The target was an (S)-ureidoglycine aminohydrolase cupin domain-containing protein from Alphaproteobacteria.

Target sequence: MPLHTRLNRDGIPPEISRPDPAKLISGDPLHSTWNFEDRDGLYCGLWHSTIGAWRVAYDEWEYFHILEGRSQLTDADGQTITLNPGDSHIIRPGFRGIWTVLEPTLKDYVIRV

Starting minibinder sequence: NEVRIVREGNSLHMFFPSEGYIFVNLTDEGYKVLVHFPEEYADEILSEARDLAEEFGVEIEEFQPAFLIEDLSPDEAAEVVRVAERYLQ

Here is the predicted structure of the unmutated complex.
């Protein structure tokens, strides 16, 4: 395994997934993941979603940075923030809320389980 | 200028010039309606949405500036949408 790598998805097929049907609020959001690190509970890569809304519950830690699109994150206390390209954010274990994709969204991420 | 409507499967997504939106989804458990509204109308729209939820016997989740109502019949969902549209013009 190389000691450094570029997060470059060109020519790499993503892993395709959808939200758990029990958590789906609206749409048929299609999630695409390009993961470049899988070691000792550490994940790092790129993620894309089409329009939709679903409930999220984090038992993990995540940093992410929005590259394209527009999304919203709503927490359990009823606060909603808008996520635009260039925005960086941290979600800590225990977060419960809604992820809403308003325009197809691309992010890079670091996740610690 | 215009309401942009996106249909996808069992969902209808309406995006308004005010930057509000209405997401409607039909599931096995009934209709879900998510509404995001301009903050200047929060008191009015939430008052009406709470009244509808009470009338229909369903719960409302409030996420200022948004609300979600689930377990709706088709006619109930249509009424929630109709009420929300008045504020999202």
């Amino acid at each position: 395994m190389p000691l450094h790598t570029r997060l470059n998805r060109d020519g790499i097929p993503p892993e395709i997934s959808r939200p758990d049907p029990a958590k789906l609020i609206s749409g048929d959001p299609l999630h695409s993941t390009w993961n470049f690190e899988d070691r000792d509970g550490l994940y790092c890569g790129l993620w894309h979603s089409t329009i939709g809304a679903w409930r999220v519950a984090y038992d993990e830690w995540e940093y992410f940075h929005i590259l394209e699109g527009r999304s919203q994150l709503t927490d359990a206390d009823g606060q909603t923030i808008t996520l635009n390209p260039g925005d960086s954010h941290i979600i800590r274990p225990g977060f419960r809320g809604i992820w809403t994709v308003l325009e197809p969204t691309l992010k890079d991420y670091v996740i610690r389980v | 200028n215009e309401v942009r409507i996106v249909r996808e499967g069992n969902s209808l997504h309406m995006f308004f010039p005010s930057e509000g939106y209405i997401f409607v989804n039909l599931t096995d458990e009934g209709y879900k309606v998510l509404v995001h509204f301009p903050e200047e109308y929060a008191d009015e729209i939430l008052s009406e949405a709470r009244d509808l939820a009470e009338e229909f016997g369903v719960e409302i989740e409030e996420f200022q500036p948004a609300f979600l109502i689930e377990d709706l019949s088709p006619d109930e969902a249509a009424e929630v949408v109709r009420v929300a549209e008045r504020y999202l013009q």

Every structure and effect reported here was computed rather than measured.

## Mutant 1

Glu19Gly, Lys32Arg and His36Asn brought a decline in predicted affinity from the starting design, which remained the incumbent. Binder Glu19 had formed a salt bridge with target Arg70, while Lys32 had hydrogen-bonded to the backbone of target Leu24 and rested against Ile25. The mutant could not be placed reliably, leaving the cause uncertain.

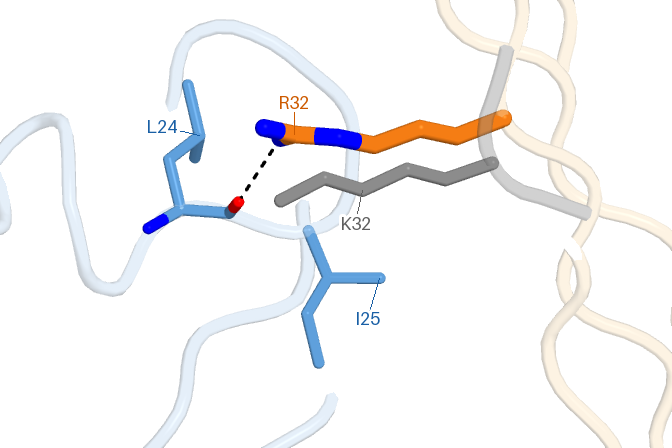
Lys32Arg near target Leu24 and Ile25, with the old side chain gray, the new one orange and target residues blue. The close-ups each come from a single predicted structure, whose polar contacts are dashed; some don't hold up in repeat predictions, and the text doesn't count them.

## Mutant 2

When Val6Arg and Pro65Asn were introduced, predicted binding improved, and both were retained. Unlike valine, Arg6 reached target Ile51, plausibly because its long aliphatic stem could cover that nonpolar side chain. Position 65 merely shifted a glancing contact from target Thr80 to Gly78, and binder Phe23 gained contact with target Gly52.

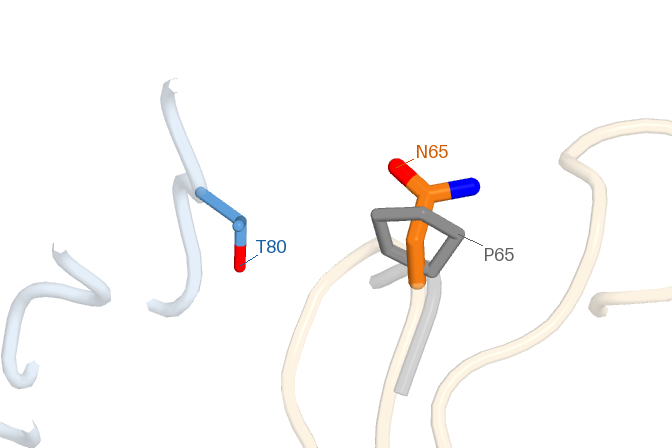
Pro65Asn near target Thr80.

## Mutant 3

Within the binder, Phe23Ile, Lys32Phe and Asn65Met sharply decreased predicted affinity and were discarded. Phe23 had covered target Ser26, Ile51, Gly52, Ala53 and Thr100. No dependable complex emerged, but isoleucine probably could not span this patch, and a phenylalanine side chain could not donate the hydrogen bond that Lys32 had supplied.

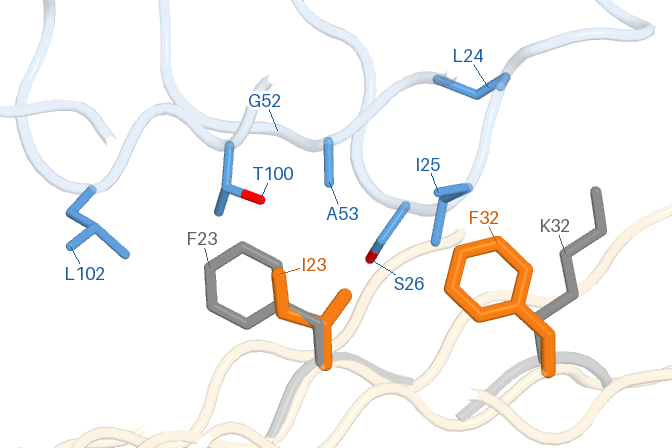
Phe23Ile and Lys32Phe, overlaid on the incumbent's pose, near target Leu24, Ser26 and Thr100.

## Mutant 4

The predicted affinity of the Gln64Thr and Ala66Gln mutant increased, making it the incumbent. Thr64 still bonded to the backbone of target Gly78, but added packing against Gly78 and Gln79 and a backbone hydrogen bond to Thr80. Gln66 bonded to target Thr74, where alanine had made no lasting contact. These additions may have helped, as may the separation of binder Glu8 from the like-charged target Asp28.

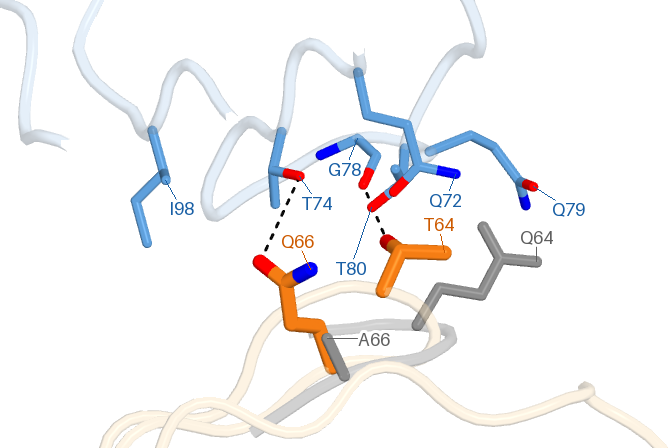
Gln64Thr and Ala66Gln near target Thr74, Gly78, Gln79 and Thr80.

## Mutant 5

Modelling of Tyr21Phe, Asp43Glu and Pro74Glu indicated improved binding, and all were carried forward. Phe21 stayed against target Thr100 and Leu102 but lost tyrosine's hydrogen bond to target Gln72, which bonded to binder His36 instead. The Glu19 salt bridge to target Arg70 also lapsed, suggesting that neither it nor the hydroxyl was essential. Both helical mutations lay outside the interface.

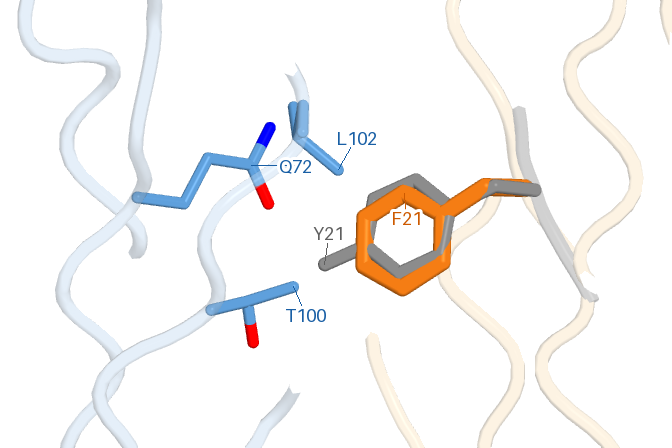
Tyr21Phe near target Gln72, Thr100 and Leu102.

## Mutant 6

Phe23Gln and Lys32Leu produced a steep decline in predicted affinity, and the incumbent stood. The binding geometry was unresolved. Presumably, polar glutamine was a poor substitute for a ring lying against target Ile51 and Leu102, while leucine lacked lysine's means of bonding to the target Leu24 backbone.

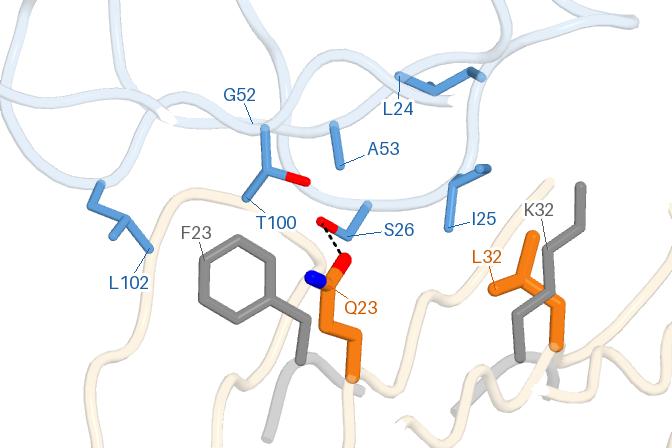
Phe23Gln and Lys32Leu near target Leu24, Ile25, Thr100 and Leu102.

## Mutant 7

When Ser11Ala and Gln66Ala were introduced, predicted binding declined greatly, and neither was kept. Ser11 had hydrogen-bonded to target Ser26 and the Gly27 backbone, which alanine only grazed. Position 66 lost its bond to target Thr74, and binder Thr64 its backbone bond to target Thr80. Collectively, these polar contacts appeared important.

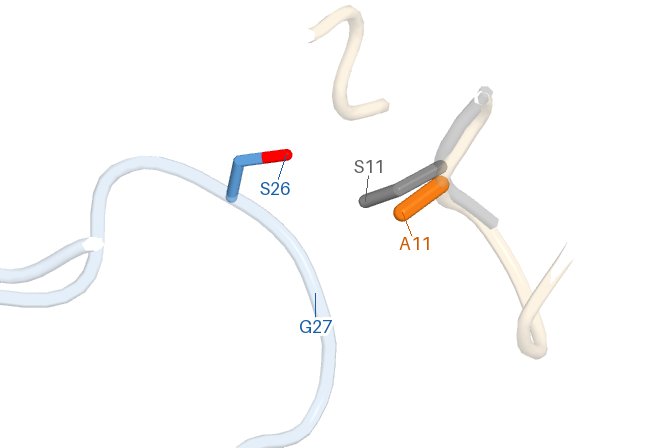
Ser11Ala near target Ser26 and Gly27.

## Mutant 8

Together, Glu19Gly, Asn25Leu and His36Gly increased predicted affinity and entered the incumbent. Leu25 gave up asparagine's bond to the target Ile25 backbone but extended its packing from target Ile25 and Ser26 to Leu24. Binder Asn65 also settled against target Thr80. The added packing may have outweighed the loss of hydrogen bonds, including those from binder Ser11, His36, Thr64 and Gln66 to target Ser26, Gln72, Thr80 and Thr74, respectively. Glu19 had already disengaged.

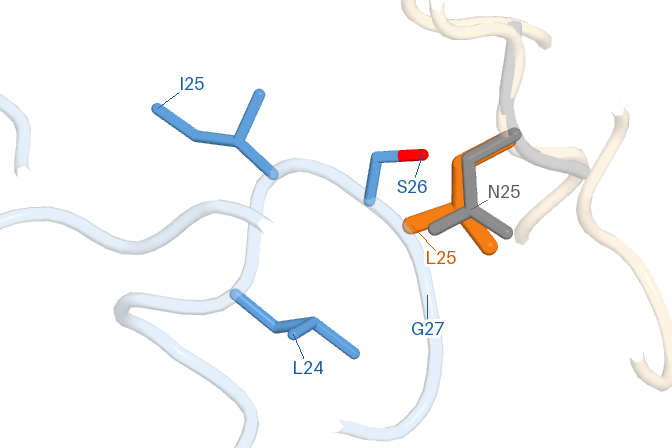
Asn25Leu near target Leu24, Ile25 and Ser26.

## Mutant 9

The predicted affinity of the Ser11Gln, Phe23Gln and Leu25Val mutant fell markedly, and it was set aside. Although no trustworthy arrangement was found, glutamine again removed the broad aromatic surface at position 23. A longer residue at 11 and a shorter one at 25 may also have fitted poorly against the target's Leu24–Gly27 loop.

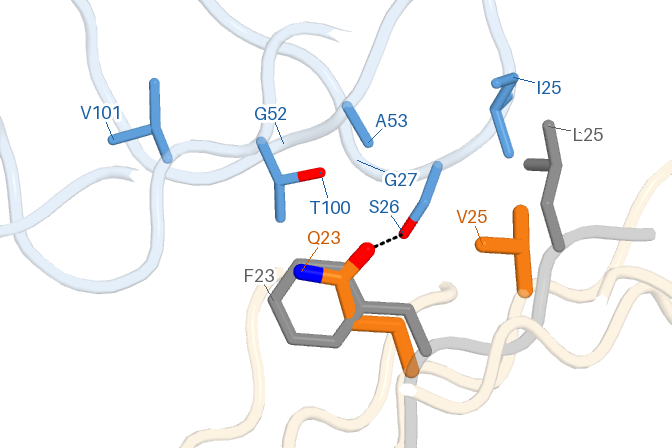
Phe23Gln and Leu25Val near target Ile25, Ser26 and Thr100.

## Mutant 10

Modelling of Leu25Lys, Glu62Arg and Gln66Met indicated impaired binding, leaving the incumbent in place. Lys25 gained a bond to the target Gly27 backbone but lost contact with Ile25. Gln66, by then bonded to target Gln72 and resting on Thr80, gave way to a methionine lying against target Thr74 and Ile98. Either exchange could have been costly, whereas position 62 lost only a marginal contact.

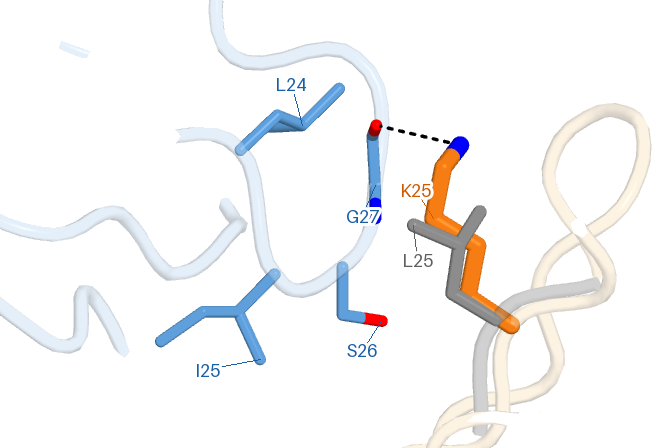
Leu25Lys near target Leu24, Ile25, Ser26 and Gly27.

## Mutant 11

Phe15Tyr, Phe23Tyr and Phe63Val brought a large decline in predicted affinity and were rejected. The mutant's placement was uncertain. Both tyrosines added hydroxyls to rings that had met the nonpolar target Ile51 and Leu102, and valine was probably too small to replace Phe63 across target Thr74, Gly78 and Ile98.

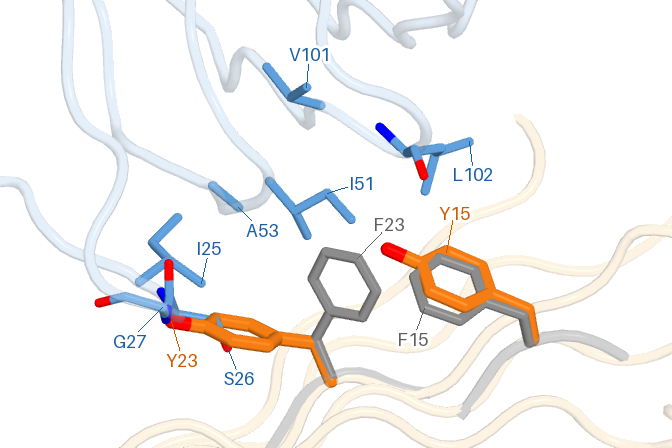
Phe15Tyr and Phe23Tyr, overlaid on the incumbent's pose, near target Ser26, Ile51 and Leu102.

## Mutant 12

When Leu25Ile and Glu70Asp were introduced, predicted binding weakened severely, and both were dropped. Binder Ile25 retained contact with target Ser26 but lost target Leu24 and Ile25, while the shorter Asp70 forfeited the salt bridge to target Arg55. Binder Phe23 also left target Ile51. Side-chain shape and reach thus seemed to matter even with hydrophobicity and charge conserved.

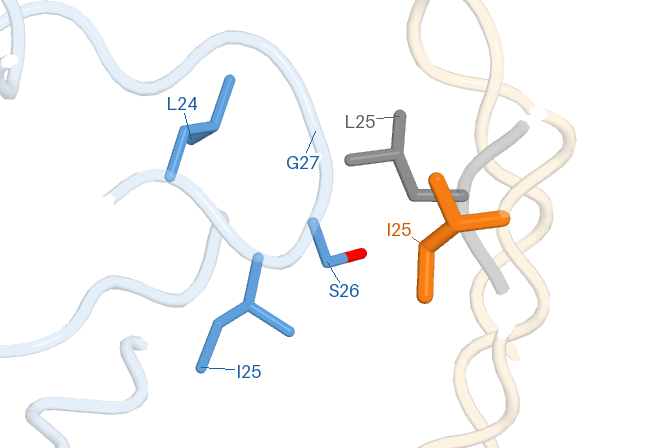
Leu25Ile near target Leu24, Ile25 and Ser26.

## Mutant 13

Within the binder, Phe23Tyr and Gln66Ala greatly decreased expected affinity and were not adopted. No reliable complex was obtained. The added hydroxyl may have been hard to accommodate where phenylalanine had fitted, but alanine also removed the amide that had bonded to target Gln72, so the effects could not be separated.

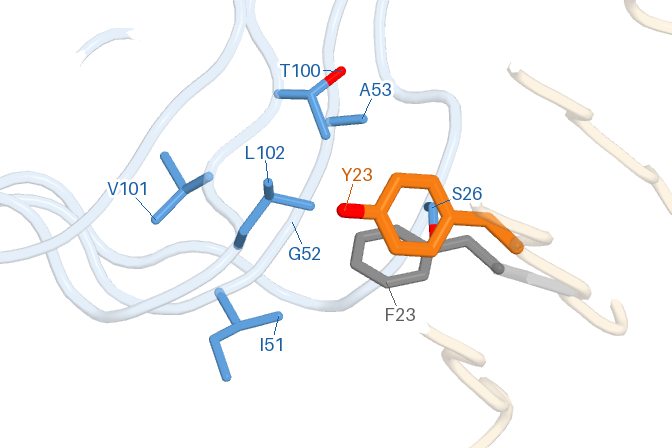
Phe23Tyr near target Ser26, Ile51, Thr100 and Leu102.

## Mutant 14

The predicted affinity of the Thr27Ala and Glu44Asp mutant increased, and it became the incumbent. Neither loop position 27 nor helical position 44 engaged the target steadily before or after, so the contacts did not explain the gain.

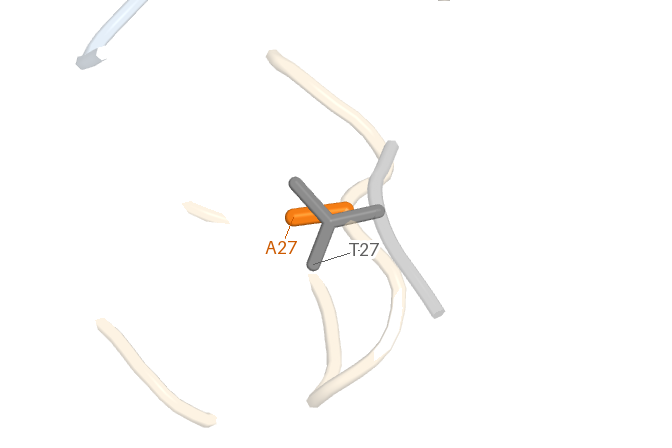
Thr27Ala, with no target residue near enough to be drawn.

## Mutant 15

Modelling of Lys32Glu and Leu34Val indicated strongly impaired binding, and the incumbent was retained. Both original residues had lain against target Ile25 from the same strand. Their replacements could not be positioned with confidence, but glutamate would be unable to donate a hydrogen bond to the target Leu24 backbone, and valine may have fallen short of Ile25.

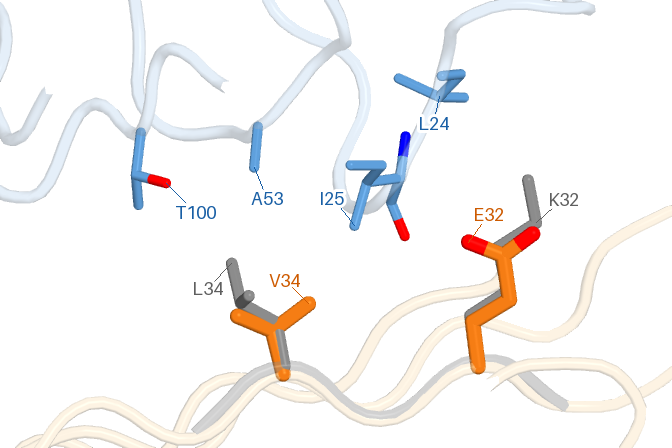
Lys32Glu and Leu34Val, overlaid on the incumbent's pose, near target Leu24 and Ile25.

## Mutant 16

Phe21Tyr and Gln66Leu gave a decline in predicted affinity and were not kept. Tyr21 recovered its hydrogen bond to target Gln72, whereas Leu66 lost glutamine's bond to that residue and moved from target Thr80 to Thr74. Binder Thr64 and Asn65 also lost contacts with target Thr80, which may have outweighed the gains.

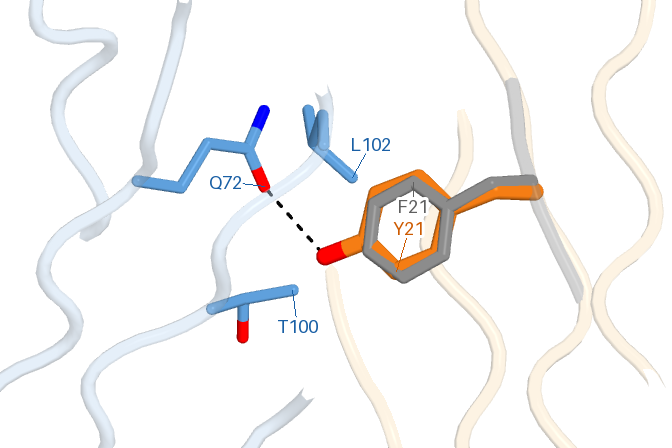
Phe21Tyr near target Gln72, Thr100 and Leu102.

## Mutant 17

When Phe21Gln, Leu34Tyr and Glu61Phe were introduced, predicted binding declined sharply, and the mutant was discarded. It had no well-defined placement. Plausible causes included removal of the ring covering target Thr100 and Leu102, crowding beside target Ile25, and loss of the Glu61 salt bridge to target Arg55.

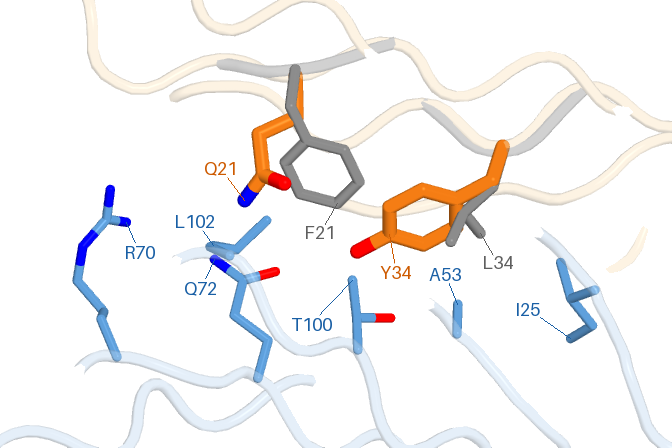
Phe21Gln and Leu34Tyr, overlaid on the incumbent's pose, near target Ile25, Thr100 and Leu102.

## The resulting design

Mutant 14 was the best design overall and was predicted to bind far better than the start. It carried Val6Arg, Glu19Gly, Tyr21Phe, Asn25Leu, Thr27Ala, His36Gly, Asp43Glu, Glu44Asp, Gln64Thr, Pro65Asn, Ala66Gln and Pro74Glu, and its interface was modelled with confidence.

Final sequence: NEVRIRREGNSLHMFFPSGGFIFVLLADEGYKVLVGFPEEYAEDILSEARDLAEEFGVEIEEFTNQFLIEDLSEDEAAEVVRVAERYLQ

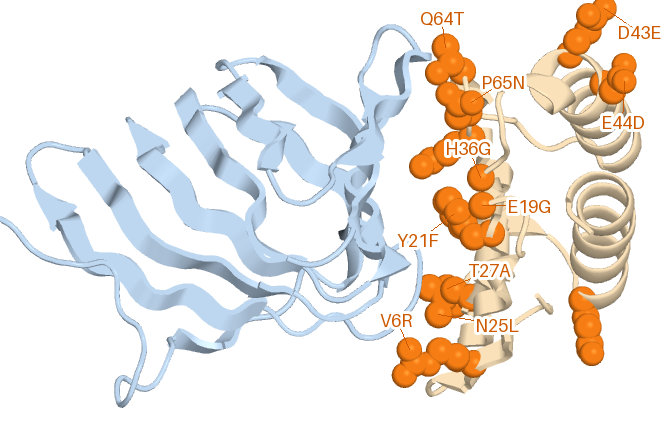
The final complex, with the target pale blue, the binder pale orange and side chains differing from the start as orange spheres.

Because mutations always came in groups, preferences at single positions remained inferences. The predictions favored a nonpolar center on the binder's strands, with phenylalanines at 15, 21 and 23 covering target Ile51, Thr100 and Leu102, Arg6 beside target Ile51, and Phe63 against target Ile98. The target's Leu24–Gly27 loop was best met by leucines at 25, 34 and 68 and by hydrogen bonds from Ser11, His13 and Lys32. Binder Thr64, Asn65 and Gln66 supplied polar contacts to target Gln72, Gly78 and Thr80, while glutamates at 61 and 70 paired with target Arg55.

The predictions disfavored every mutant that replaced binder Ser11, Phe23, Lys32, Leu25, Leu34 or Gln66. They also argued against seemingly conservative changes, such as adding a hydroxyl at 23, introducing β-branching at 25 or shortening the acid at 70.